User: The target is the Immunity protein 63 domain-containing protein from Nostocales.

Target sequence: MDKIELNKKLNNGEQWGFRKDTNDHEYLGWILINKLPKLSFTPKREDYLEEYLYFIKLREAEKREKTPYHVIIKELRRDVHESGKYETGDDIRQKDNYYFSCIDDVEKFMHELGYSFDNIKHRGEIDAP

Starting minibinder sequence: GKYIIKNKDGSIIEIFEDDDDDGYVVLIQAKNKEIAEKLKQKIINHFLELGFSEDDFVVVELPADATEEEIIDLIKKEKFFQVRIFIIIHQ

Here is the predicted structure of the unmutated complex.
């Protein structure tokens, strides 16, 4: 998929990615790419919990303005994924999150890992968890 | 930073970030399940608005006598979840 087309899909809230070879039959691996939505909200400070959650929202909104592109690298036990069991932290071998300011930096990161947007697939095609 | 909220109904909410993984940890203490579910859902809805997905959450209900050490161990076990919610019901 060319980079302009992929960016349009990411702007629409779609997740795209790859199956990742784990070199271990007991683990399945994925790389997932999405674009975090721009946050817009009206402050509500009805109690102390709402006040604290509002400060968290402000901080997260600032981060997304700077680095809205999100990449997840995840490895999960095959038996857990295939059985539909509830995941625990012991079942996950890797879950790394990376954030980028533009699609070009995402492409550069994918190339460093040995992946090309030419082979990118929708999340549903790779059966991501 | 740790943030502790004490509500009028006696419930207590602690929210902090894990320095190692940038995840959020939320402890909810409530006198009954109805209060705990309301607080849990409010917190889940907040993080969903931020763009977290359903697979970013883990919810663990703990016995009322759970120790600090047991809670710390669970926080470490569930390190791959960006929003870790622990619930204690004090019947």
């Amino acid at each position: 998929m060319d980079k302009i087309e992929l960016n349009k899909k990411l702007n629409n809230g779609e997740q795209w990615g790859f199956r990742k070879d784990t070199n271990d039959h007991e683990y399945l691996g994925w790389i997932l790419i999405n674009k975090l939505p721009k946050l817009s909200f009206t402050p509500k400070r009805e109690d102390y919990l709402e006040e604290y959650l509002y400060f968290i929202k402000l901080r997260e909104a600032e981060k997304r303005e700077k680095t809205p592109y999100h990449v997840i690298i995840k490895e999960l036990r095959r038996d857990v994924h295939e059985s539909g069991k509830y995941e625990t932290g012991d079942d996950i071998r890797q879950k790394d999150n990376y954030y980028f300011s533009c699609i070009d930096d995402v492409e550069k990161f994918m190339h460093e890992l040995g992946y090309s947007f030419d082979n990118i697939k929708h999340r549903g095609e790779i059966d991501a968890p | 930073g740790k943030y502790i909220i004490k509500n009028k109904d006696g419930s207590i909410i602690e929210i902090f970030e894990d320095d190692d993984d940038d995840g959020y940890v939320v402890l909810i203490q409530a006198k009954n399940k109805e209060i705990a579910e309301k607080l849990k859902q409010k917190i889940i809805n907040h993080f969903l608005e931020l763009g977290f997905s359903e697979d970013d959450f883990v919810v663990v209900e703990l016995p009322a006598d759970a120790t600090e050490e047991e809670i710390i161990d669970l926080i470490k076990k569930e390190k791959f979840f960006q929003v870790r919610i622990f619930i204690i019901i004090h019947q």

Every structure and binding outcome here is a prediction, with nothing measured. What does I5L+H46I do to the binder?

Expert: This mutant ties with the starting design in silico, so the start remains the baseline. On strand 1, L5 keeps the target's Y48 and L49 and adds Y52. On helix 1, I46 stays against the target's L53 but trades I56 and K57 for L49 and E50. Binder K42 loses its salt bridge to target E50. Gains and losses may cancel.

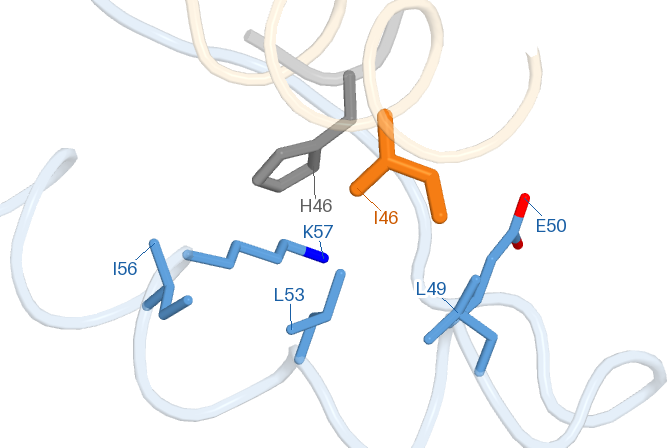
H46I near target L49, E50, L53, I56 and K57, with the old side chain gray, the new one orange and target residues blue. These views use one predicted model apiece and draw its polar contacts as dashes; the description keeps to bonds found in a majority of the models.

User: What about L50M?

Expert: It is predicted to bind better and becomes the baseline. Methionine at this helix 1 position keeps leucine's contacts with target K57 and E60 and the backbone hydrogen bond to R64, and also reaches I56. Binder H46 gains hydrogen bonds to target E50 and K57. A longer, flexible side chain probably fits this helical surface more closely.

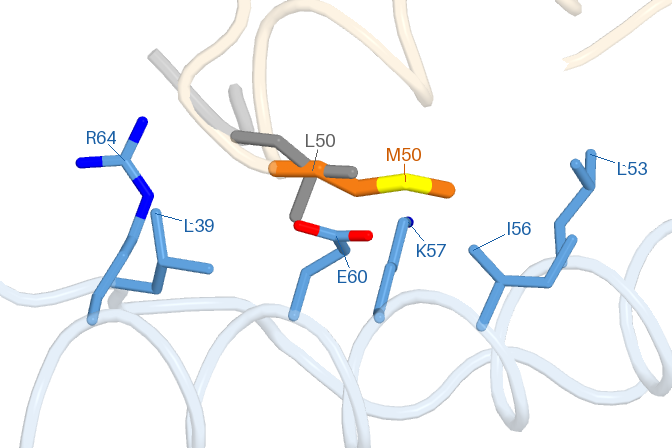
L50M with target L39, L53, I56, K57, E60 and R64.

User: How does F81L fare?

Expert: It underperforms in silico and is dropped. In a binder loop, F81 rests against target T88 and I92, whereas leucine only grazes G89, apparently too small to replace the ring. Binder Y24 and H46 also lose hydrogen bonds to target E60 and E50, respectively, although binder D22 gains a salt bridge to target K63.

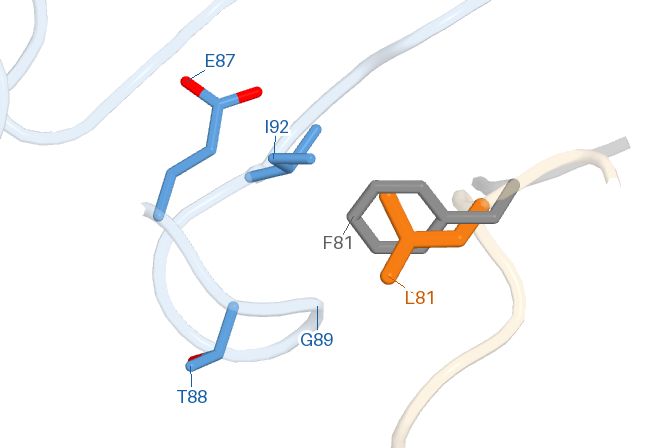
F81L beside target E87, T88, G89 and I92.

User: And G1I+E49W?

Expert: Predicted binding is far worse, so neither change is kept. In the baseline, binder G1 just brushes target Y52, and E49 on helix 1 forms a salt bridge with target K57. Tryptophan cannot supply that charge, but the mutant has no reliably modelled placement, and the effects of the two changes cannot be separated.

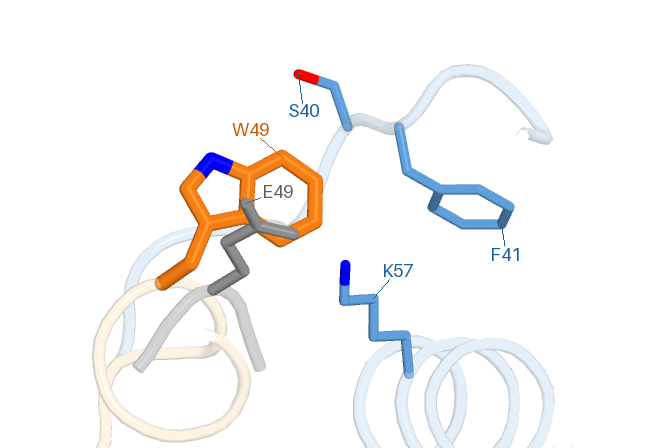
E49W near target S40, F41 and K57.

User: What happens with I43A?

Expert: The mutant is predicted to bind worse, and I43 stays. This helix 1 residue hardly meets target L49, so direct contact explains little, and the mutant's position on the target is uncertain. The larger side chain may support the binder's own fold.

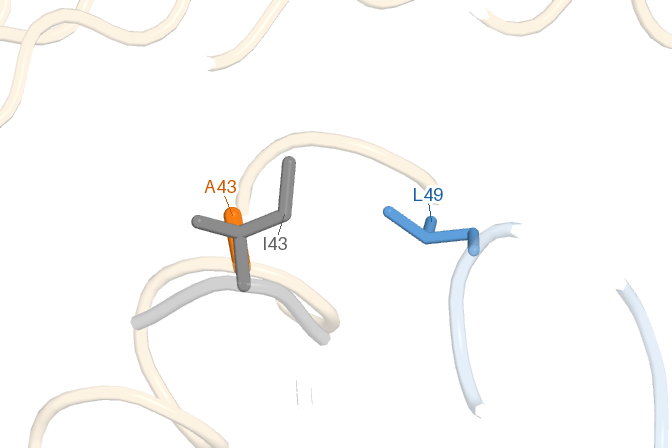
I43A with target L49.

User: What does F52I do?

Expert: It comes out about level in silico, leaving the baseline unchanged. The binder's loop residue F52 leans on target E60, while isoleucine finds no lasting partner. Binder Y24 loses target E60 too, and binder K77 loses target D90. New links from binder E17 and D22 to target Y52 and K63 may compensate.

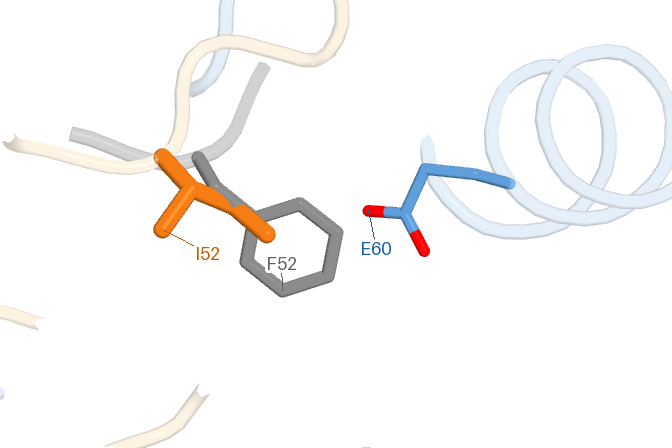
F52I next to target E60.

User: How about H46F+M50L?

Expert: Predicted binding is much the same, so the baseline keeps H46 and M50. Binder F46 gives up histidine's hydrogen bonds to target E50 and K57 but picks up I56, which position 50 loses while gaining L39. Binder E49 also loses its salt bridge to target K57. Since leucine at 50 is otherwise the less favored residue, phenylalanine may make up for it by covering target I56.

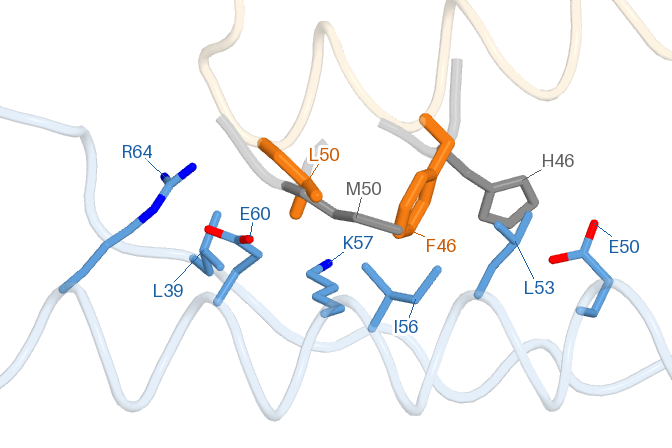
H46F+M50L among target L39, E50, L53, I56, K57, E60 and R64.

User: And E49D?

Expert: The prediction shows no clear difference, and E49 is retained. Aspartate keeps the negative charge but is shorter, and only skims target L39 and K57 where glutamate forms a salt bridge to K57. Binder H46 loses its hydrogen bonds as well. These polar links therefore seem dispensable here.

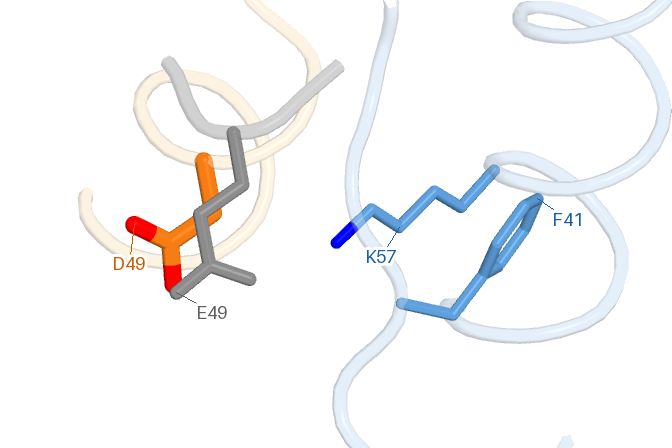
E49D near target F41 and K57.

User: What is the result for F81M?

Expert: It is predicted to bind worse and is set aside. Methionine settles against target G89 instead of T88 and I92, and binder F80 loses its backbone hydrogen bond to target K95. Taken with F81L, this suggests that hydrophobicity alone is insufficient and the site prefers a broad, flat ring.

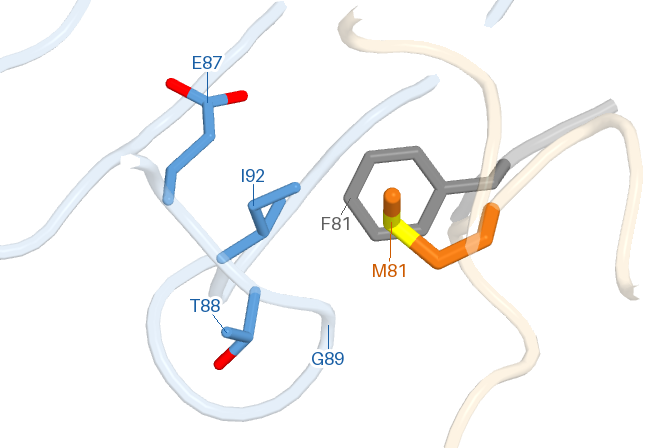
F81M with target E87, T88, G89 and I92.

User: What about M50Y?

Expert: Tyrosine underperforms methionine in silico, so M50 stays. It keeps target I56 and K57 and hydrogen bonds to the backbone of L53, but leaves E60. Binder H46 loses contact with target K57, and binder E49 loses its salt bridge there. Similar polar losses are tolerated in E49D, so the rigid ring's fit may be the larger problem.

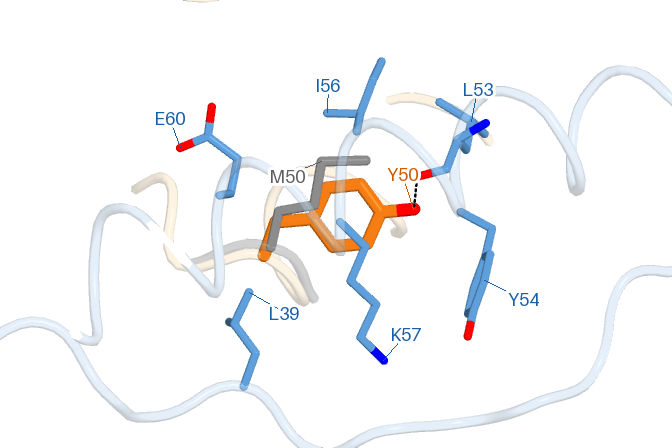
M50Y among target L39, L53, Y54, I56, K57 and E60.

User: How does G51N+F80H do?

Expert: This pair outperforms the baseline in silico, and both loop changes carry forward. Binder G51 has only glancing contact with target L39 and R64, whereas N51 lies against P37. Binder H80 keeps target I92 and K95, gives up R93 and Q94, and swaps a backbone hydrogen bond with K95 for a bond to the backbone of I92, something phenylalanine's ring cannot offer. Binder D55 gains a salt bridge to target K74. Either change could be responsible.

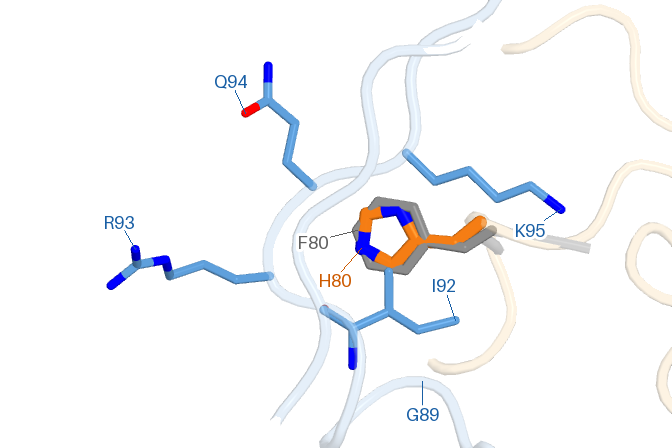
F80H beside target G89, I92, R93, Q94 and K95.

User: And K77P?

Expert: Worse binding is predicted, and the baseline stands. On helix 2, K77 forms a salt bridge with target D90, while proline makes no stable contact. Binder H80 also stops resting against target I92. Proline lacks a backbone amide hydrogen, so it may distort the helix and the following loop besides removing the charge.

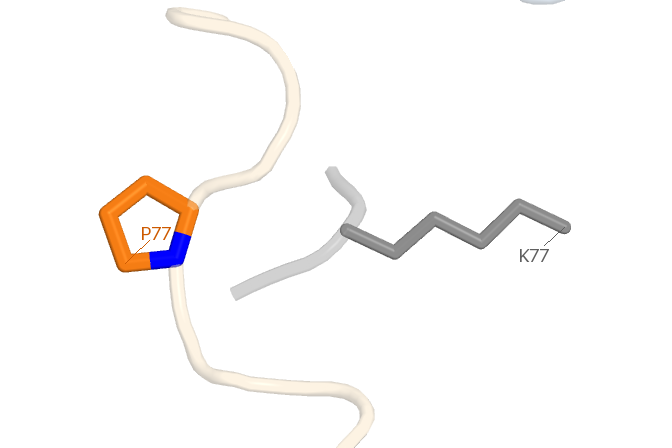
K77P, with the old binder laid onto the new pose and no target residue close enough to draw.

User: What comes of I43V+F47Y+E49Q+D55Q?

Expert: The combination underperforms in silico and is discarded. Binder V43 loses an already faint contact, and Y47 meets target I56 as phenylalanine does. The neutral glutamines remove salt bridges from binder E49 to target K57 and from binder D55 to target K74. Lost charge pairing is a plausible cause, though no single change is isolated.

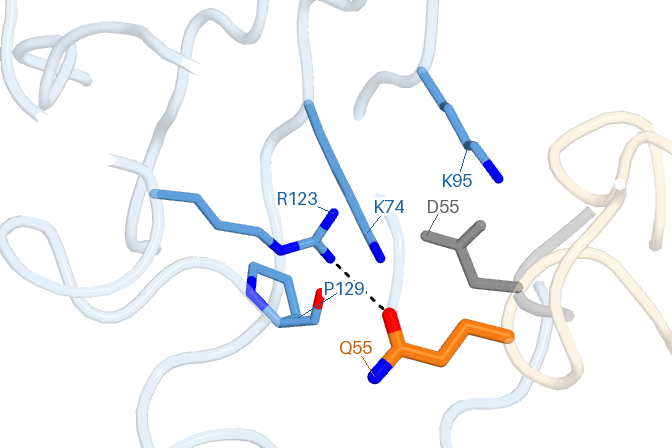
D55Q near target K74, K95, R123 and P129.

User: What does Y3K do?

Expert: It is predicted to bind better, making it the new baseline. Both tyrosine and lysine at this strand 1 position sit against target Y52, so the contacts do not explain the gain. Lysine can lay its hydrocarbon stem or its charge over an aromatic ring, but that is only a possibility here.

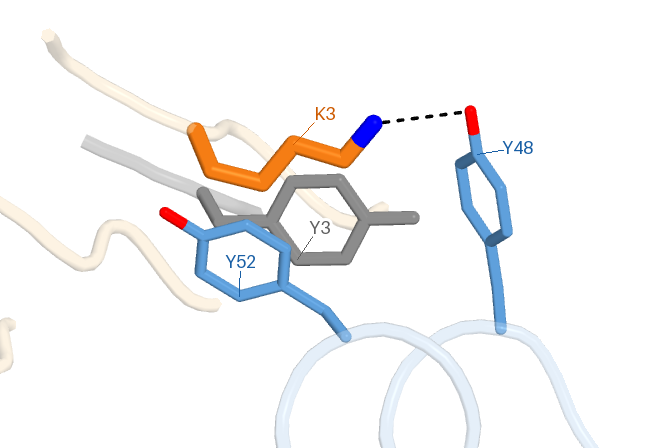
Y3K with target Y48 and Y52.

User: How about Y24V?

Expert: The two designs are roughly even in silico, and Y24 remains. From strand 3, tyrosine touches target I56 and E60 and hydrogen bonds to R59 and E60, while the short valine holds none of them. New contacts, including binder F47 with target I56 and binder E17 with target Y52, may offset the loss.

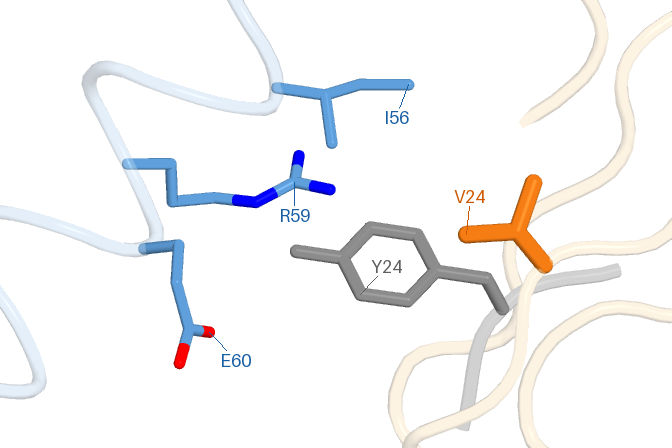
Y24V near target I56, R59 and E60.

User: And N7L+D21N+E54P+R84Q?

Expert: This mutant outperforms the baseline in silico and replaces it. None of the original residues has a persistent target contact, and among the new ones only L7, on strand 1, lightly brushes target L49. Binder D22 also gains contact with target Y99. That explains little. Effects on the binder's shape, such as proline stiffening a loop, are possible, but no one change can take credit.

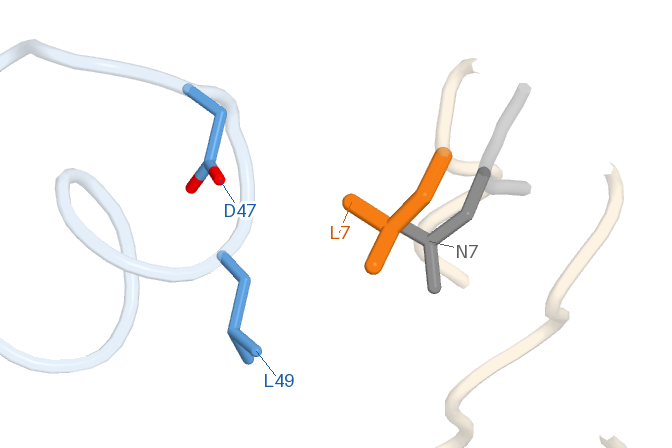
N7L beside target D47 and L49.

User: What happens with E17L?

Expert: The prediction is for worse binding, so E17 is kept. On strand 2, glutamate hydrogen bonds to target Y52 and forms a salt bridge with R59. Leucine can do neither and contacts target I56 instead, which seems a poor trade at this polar spot.

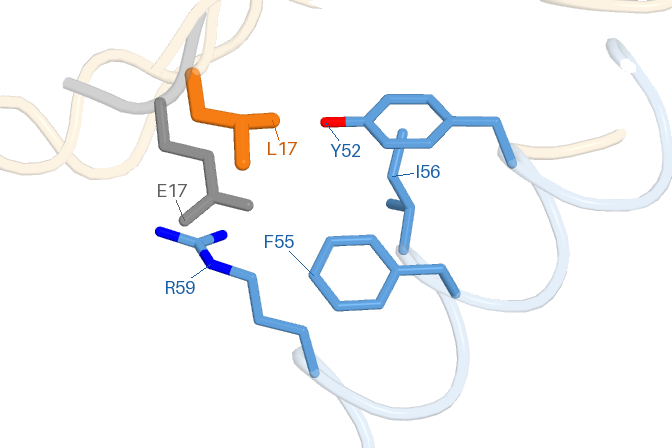
E17L with target Y52, F55, I56 and R59.

User: How does I15L+E17Y+F52Y+D55Q fare?

Expert: It underperforms in silico, and none of it carries forward. Binder L15 preserves contact with target Y52 and I56, and binder position 52 stays marginal. Binder Y17 loses glutamate's bonds to target Y52 and R59, while binder Q55 loses the salt bridges to target K74 and K95. This fits earlier results for removing those acidic side chains, without showing which change matters most.

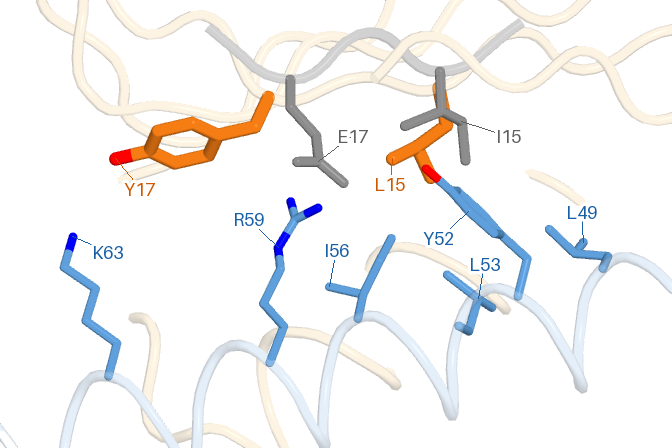
I15L+E17Y among target L49, Y52, L53, I56, R59 and K63.

User: Which design is best overall?

Expert: The one carrying Y3K+N7L+D21N+L50M+G51N+E54P+F80H+R84Q. It is predicted to bind far better than the start, with a confidently modelled interface.

Final sequence: GKKIIKLKDGSIIEIFEDDDNDGYVVLIQAKNKEIAEKLKQKIINHFLEMNFSPDDFVVVELPADATEEEIIDLIKKEKHFQVQIFIIIHQ

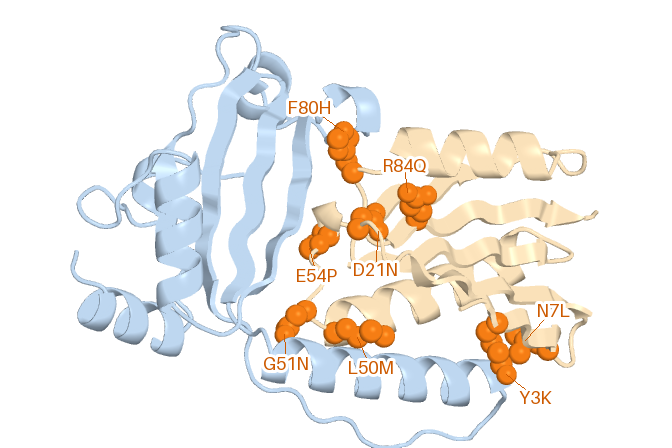
The final complex, with the target pale blue, the binder pale orange and side chains that differ from the start as orange spheres.

User: What does this target want from a binder?

Expert: The predictions favor nonpolar cover for the target's helical face at Y48, L49, Y52, L53 and I56, supplied by binder I5, I13, I15, H46 and M50. Flexible methionine suits position 50 better than leucine or tyrosine, and lysine is preferred to tyrosine at position 3.

Around that face, they favor complementary charges. Binder E17 against target R59 has the clearest support. Binder D55 and D56 face target K95, with D55 also reaching K74, though the evidence for D55 comes only from combined changes. Position 49 tolerates either acidic residue.

Near target I92, the predictions favor phenylalanine at binder position 81. Histidine at 80 is favored together with asparagine at 51, which meets the target loop around P37.

They argue against leucine or methionine at 81, proline at 77, alanine at 43, removing the charge at 17, and especially G1I+E49W. Binder positions 24 and 52 appear more forgiving.